Side-chain changes in a minibinder against a Listeria DUF443 family protein

The site on this Listeria DUF443 family protein consists largely of helices rich in leucine and phenylalanine, bordered by loops and scattered polar groups. A binder has to cover that greasy surface without leaving buried polar atoms short of hydrogen bonds. All structures and outcomes described here were predicted by computation, and none was tested experimentally.

Target sequence: MTIKITRKTGIGSGITPVKIRIENEEIVKLDNHQSHFFMPKMEKTKVCVTNWFYGSQEAVLENNNDVIVRINRKALILNYSMFPFLFFGLLATSWESTVIALILCLASFFYSRKHWFEFVKIK

Starting binder sequence: MSLKKIINLILQLINLDLLPNDESKKITEFALSIVTKLKEKAKNKGDSKEKIEKYEILEIAFEIQLIINDIREKEVEKIEEKNKHQ

Predicted starting complex, target first:
Amino acid sequence: MTIKITRKTGIGSGITPVKIRIENEEIVKLDNHQSHFFMPKMEKTKVCVTNWFYGSQEAVLENNNDVIVRINRKALILNYSMFPFLFFGLLATSWESTVIALILCLASFFYSRKHWFEFVKIK
Amino acid sequence: MSLKKIINLILQLINLDLLPNDESKKITEFALSIVTKLKEKAKNKGDSKEKIEKYEILEIAFEIQLIINDIREKEVEKIEEKNKHQ
Repeated sequence: MTIKITRKTGIGSGITPVKIRIENEEIVKLDNHQSHFFMPKMEKTKVCVTNWFYGSQEAVLENNNDVIVRINRKALILNYSMFPFLFFGLLATSWESTVIALILCLASFFYSRKHWFEFVKIK
Repeated sequence: MSLKKIINLILQLINLDLLPNDESKKITEFALSIVTKLKEKAKNKGDSKEKIEKYEILEIAFEIQLIINDIREKEVEKIEEKNKHQ
């Protein structure tokens, strides 16, 4: 009667542990590839993950769930989209391209506050 | 370097540190390759010393980022190795 949460976020910003909040009371820190097991007090348990400014949507886990925390591909793509504009703005000294990159950076930041991490159920 | 370029460079470096390390490294290597080619092209054209120095500053910035990427990779490997023995 346990829930298993495993972090599989890659090497990236993996030096710092992520914080898993369970029912808004318990906070568990996980390194990449580390797992946490706990016994749920309720039939459905709400969890979320944060690291620095970035987080996830609240997920509802059931007893005997086995889930992973990974980086959301949509958030990665949004973050990647600014680099062509940053690089072109840097080389061409283009203020317009830099402003577009700044807008994308802000969009990426606000999206990533709740969508950088996601929970994926294995079973 | 102008204020616009400084702001742009800082934004690039911050966002490179947010990406997964493998992707950050690939992007940085590509950027460094292009800046190096532009520096050599500027030298061949006989462009001003100031223009060549600006490319050199960008080279140094991206080279430092690659060192950061390497350090992060080694630190993550240490953490994962330690956790496997628990």

The starting binder had 86 residues and three helices. Helix 1 lay along target F83, L86 and L90, helix 2 covered target Y80, F87 and L91, and helix 3 reached target loop residues I11 and I15. Each variant was made from the best design so far and compared with it.

The binder bearing P20→Y was predicted to stick to the target less well than the starting design. Proline, in the loop between binder helices 1 and 2, had rested against target L76. The variant could not be placed reliably, so the contacts of the tyrosine remained unknown.

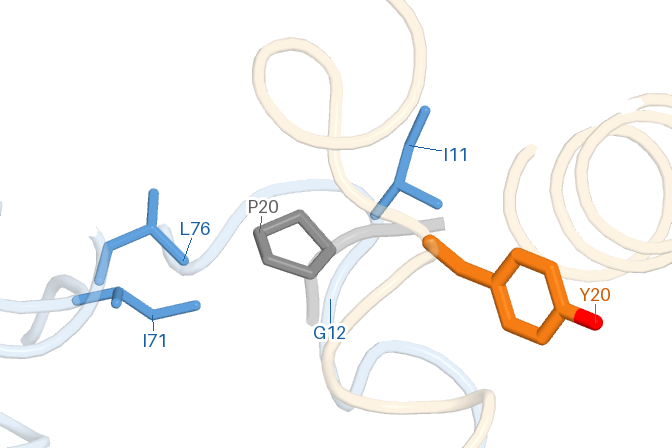
P20→Y is shown with the old side chain in gray, the new one in orange and target I11, G12, I71 and L76 in blue. Throughout, dashed lines are the polar contacts of just the one model drawn; the text follows the consensus of the predictions, so the two can differ.

Carrying Q12→L + P20→H, the modelled complex appeared less stable than the starting one. Binder Q12, in helix 1, had touched target L86 and hydrogen bonded to its backbone, which a leucine side chain cannot do. With both changes made together and no dependable structure, the loss could not be assigned to either.

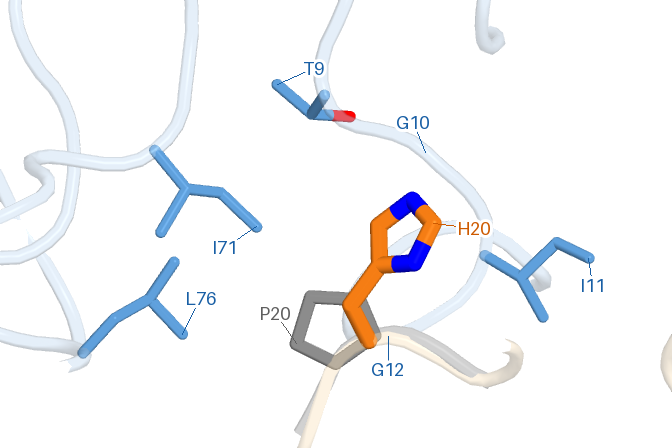
P20→H is shown near target T9, G10, I11, G12, I71 and L76.

Q12→R seemed to diminish predicted affinity. No trustworthy binding position emerged, but a charged group would plausibly be costly to bury against target L86, where the glutamine had sat.

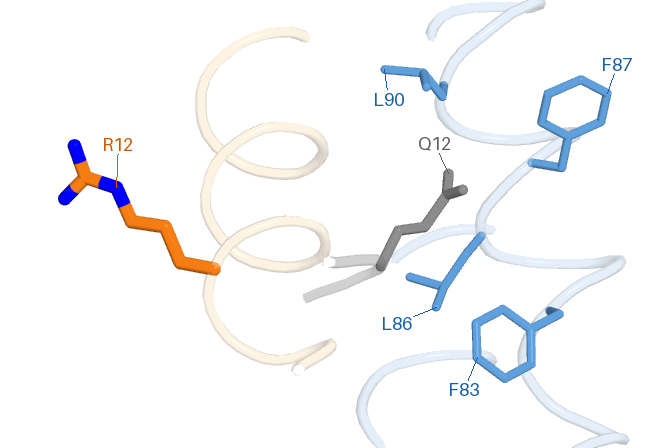
Q12→R is overlaid on the earlier design's pose, beside target F83, L86, F87 and L90.

With P20→A, the binder was expected to hold the target more weakly, and the starting design remained the best so far. How this variant would dock was uncertain. Since a small side chain fared poorly, as a large one had, proline may have mattered for restraining the loop backbone as well as for touching target L76.

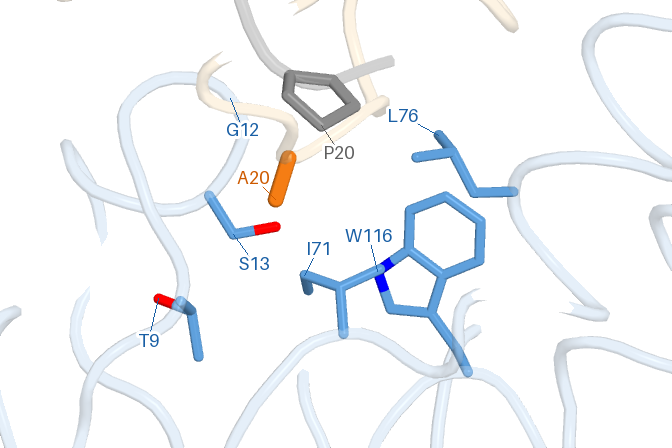
P20→A is shown with target T9, G12, S13, I71, L76 and W116.

The computed complex carrying Q12→F appeared more stable, and this variant became the best design so far. Phenylalanine gave up the hydrogen bond to the backbone of target L86 but nestled among target F83, L86 and F87. Binder N8 also lost its bond to that backbone and gained contact with target G89. Burying an aromatic ring in this nonpolar patch probably outweighed the lost bonds.

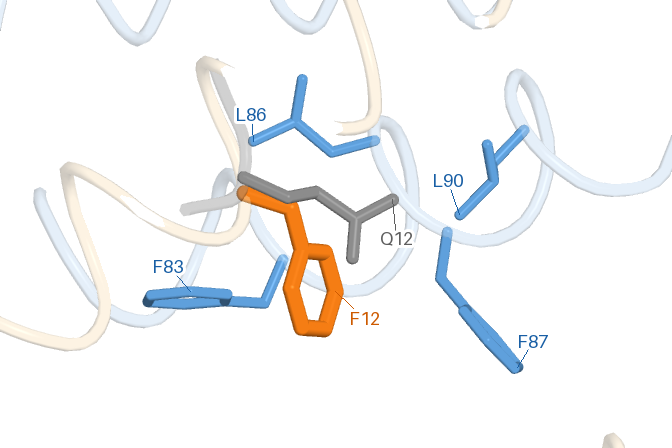
Q12→F is shown with target F83, L86, F87 and L90.

F12→N + N21→M seemed to diminish predicted affinity sharply, and the pair was dropped. It removed the ring that lay against target F83, L86 and F87, along with the asparagine that met target I11 from the start of binder helix 2. Loss of the ring was a plausible cause, but the variant's placement was unreliable and neither change was tested alone.

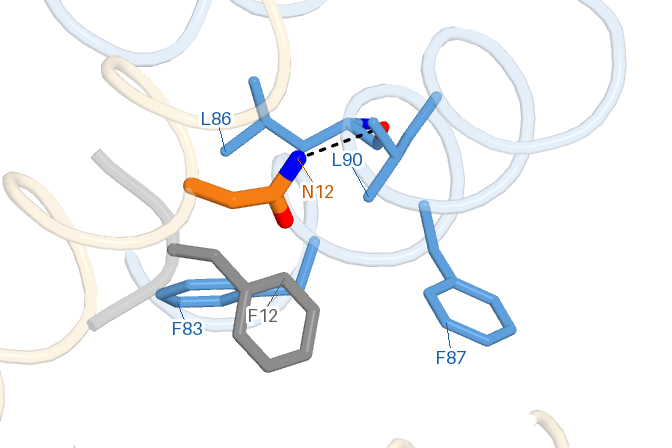
F12→N is shown with target F83, L86, F87 and L90.

The binder bearing K4→I was predicted to stick better than the best design so far, and the change was kept. Near the start of helix 1, lysine had only grazed target T93 and W95, whereas isoleucine settled against both. A branched hydrocarbon probably suited the tryptophan ring and threonine methyl better than a flexible, charged chain. Elsewhere, binder K5 and N83 gained hydrogen bonds to the target backbone at L90 and N32, respectively, while binder R72 left target I15.

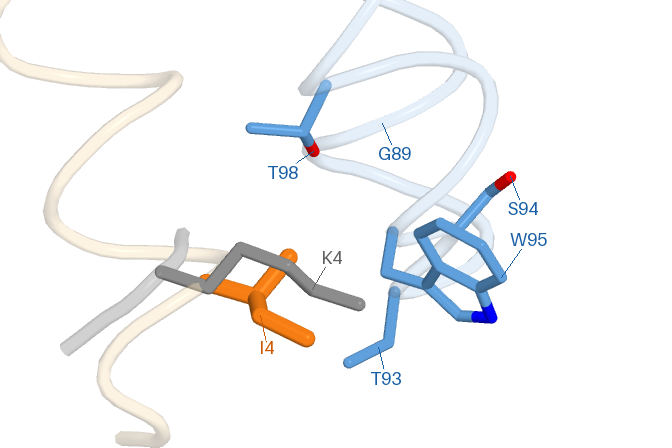
K4→I is shown with target G89, T93, S94, W95 and T98.

Carrying P20→I, the modelled complex appeared far less stable, so proline stayed. It had been touching target G12 and L76, and no credible arrangement was obtained for its replacement. Hydrophobic character alone apparently could not substitute for proline in this loop.

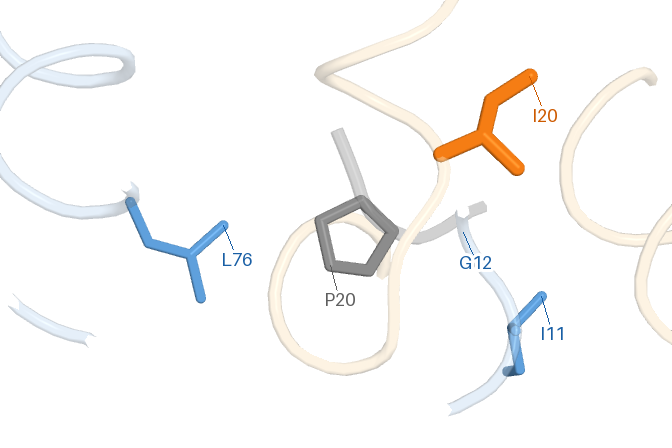
P20→I is shown with target I11, G12 and L76.

K5→D seemed to enhance computed affinity and was carried forward. In helix 1, the shorter aspartate kept the contact and hydrogen bond with target T93 but no longer reached target L90. Binder K54, in helix 3, now bonded to the backbone of target L90 and L91, and binder N8 to that of target G89. Replacing a positive charge with a negative one may have let K54 approach this stretch of backbone.

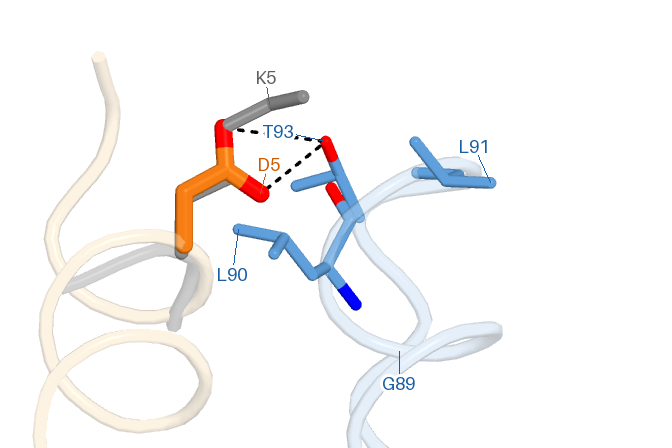
K5→D is shown with target G89, L90, L91 and T93.

With E23→I, the binder was predicted to stick about as well as the best design so far, which stayed unchanged. Glutamate in helix 2 had both leaned on target Y80 and hydrogen bonded to it, while isoleucine kept only the packing. Nonpolar contact with the ring may have offset the missing bond.

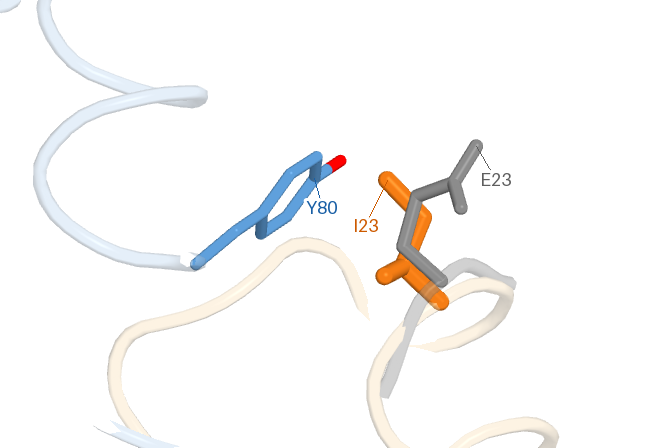
E23→I is shown beside target Y80.

The complex carrying L18→K + V76→A was computed to be more stable, and both changes were retained. At the end of binder helix 1, leucine had touched only target Y54. Lysine extended along target Y54, N79 and W116 and hydrogen bonded to target S108 and S112, an arrangement suited to a long hydrocarbon stem with an amino tip. In helix 3, alanine preserved valine's contact with target I11. Binder D17 also gained a backbone-to-backbone bond with target S13. The contacts suggested a role for lysine, but no variant separated the two changes.

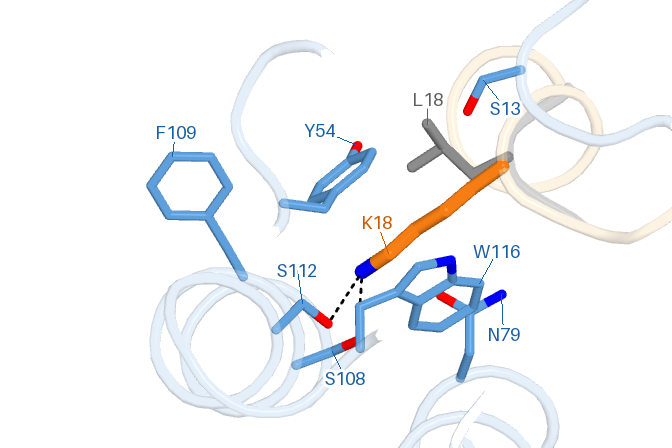
L18→K is shown with target S13, Y54, N79, S108, F109, S112 and W116.

P20→L + N83→S seemed to weaken predicted affinity greatly, and neither change was kept. Leucine exchanged proline's contact, by then with target I71, for a backbone-to-backbone bond with target G12. In helix 3, serine touched target Q34 where asparagine had bonded to target D31. Despite some new packing elsewhere, binder N8, F12 and L16 lost contact with target L86, F87 and F83, respectively. An altered loop may have unseated helix 1, although a contribution from the serine could not be excluded.

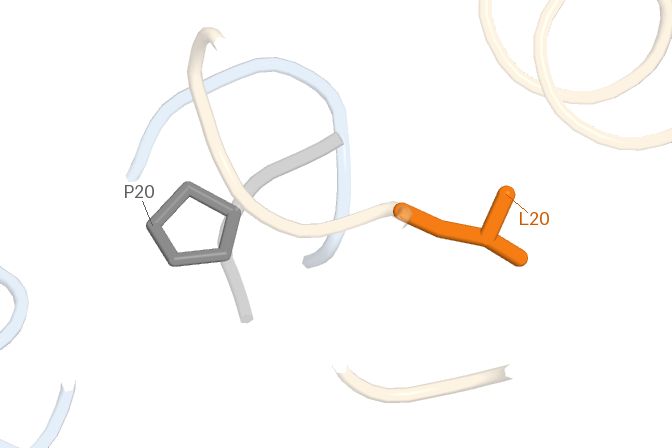
P20→L is shown with the old binder overlaid on the new pose and no target residue near enough to draw.

The binder bearing E75→I was expected to hold the target about as well as the best design so far, and glutamate was retained. Both side chains reached from helix 3 to target I15, while binder R72 shifted from target G14 to I15. A greasier side chain offered no evident advantage beside this loop.

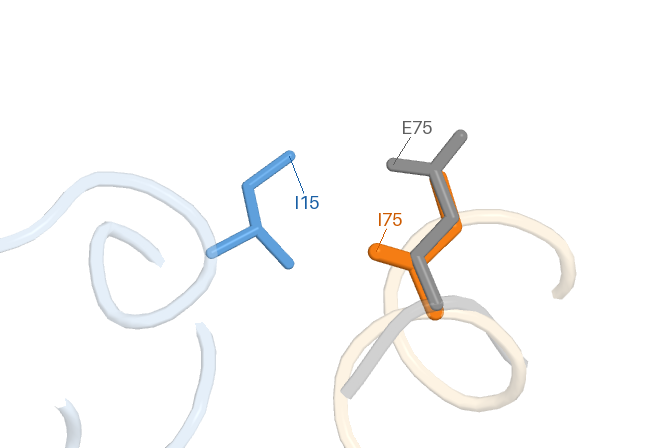
E75→I is shown beside target I15.

Carrying S2→F, the modelled complex appeared about as stable as before, and the change was not adopted. Serine, near the binder's amino terminus, had scarcely reached target T93. Phenylalanine lay against it, and binder I4 gained contact with target T98, but this added packing was perhaps too exposed to matter.

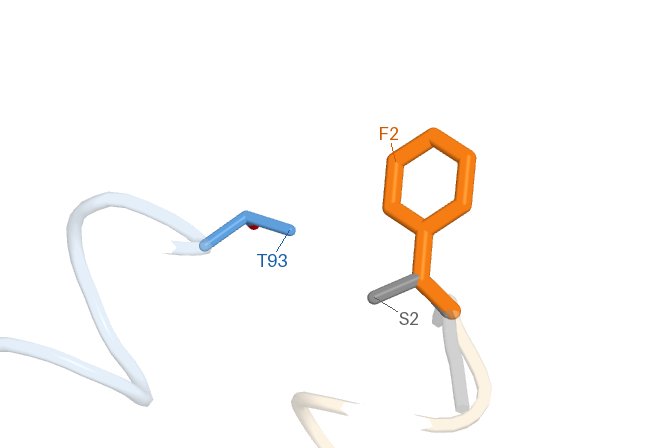
S2→F is shown beside target T93.

D5→E seemed to leave predicted affinity essentially intact, and aspartate stayed. Glutamate kept the bond to target T93 and added contact with target L90, while hydrogen bonds from binder N8 to target G89 and from binder K54 to target T93 disappeared. The similar showing of both acids suggested that charge mattered more here than length.

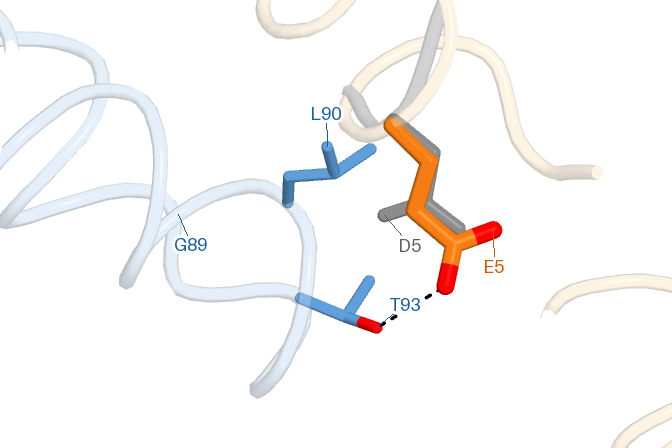
D5→E is shown with target G89, L90 and T93.

With R72→H, the binder was predicted to stick about as well as the best design so far, and the change was not carried forward. In helix 3, histidine met target I15 where arginine had met target G14, and binder E80 gained a hydrogen bond to target H33. These peripheral contacts appeared roughly interchangeable.

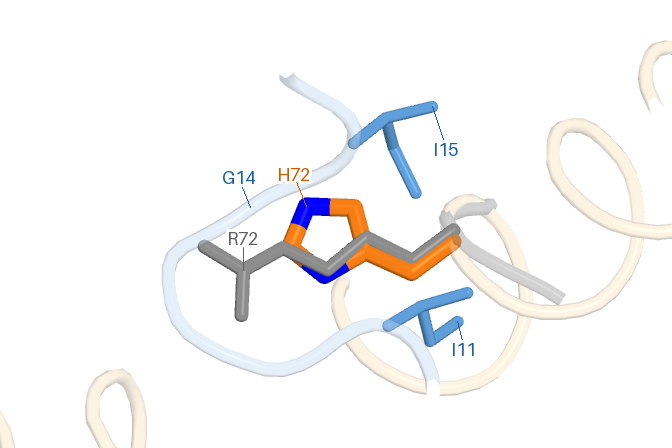
R72→H is shown with target I11, G14 and I15.

The best design overall carried K4→I + K5→D + Q12→F + L18→K + V76→A. It was predicted to bind far better than the starting design, and its interface was modelled with confidence.

Final binder sequence: MSLIDIINLILFLINLDKLPNDESKKITEFALSIVTKLKEKAKNKGDSKEKIEKYEILEIAFEIQLIINDIREKEAEKIEEKNKHQ

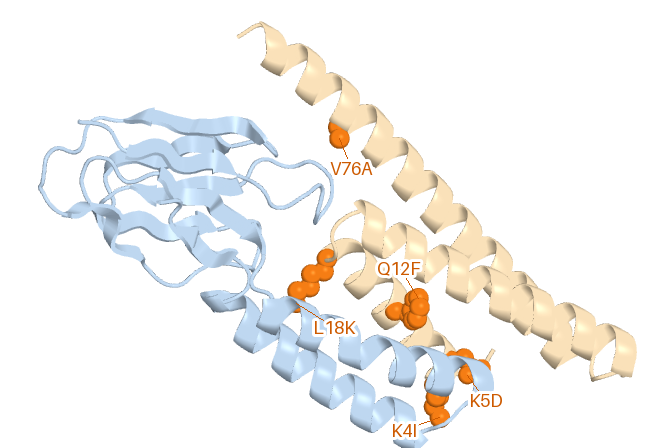
The whole final complex is shown with the target in pale blue, the binder in pale orange and side chains that differ from the start as orange spheres.

Taken together, the predictions favored nonpolar cover for target F83, L86, F87 and L90, with an aromatic ring at binder position 12. Binder L9, L11, L16 and the hydrophobic face of helix 2 completed that cover, although they were not varied. At the start of helix 1, the predictions favored a branched hydrophobic residue at position 4 against target W95 and an acid at position 5 beside target T93. At its far end, they favored lysine at position 18 reaching target S108 and S112, tested only together with alanine at binder position 76.

Binder positions 2, 23, 72 and 75 tolerated the changes tried without a clear gain. The predictions argued against arginine and probably small polar side chains at position 12, and against replacing the loop proline at position 20, since every variant lacking it was expected to bind less well.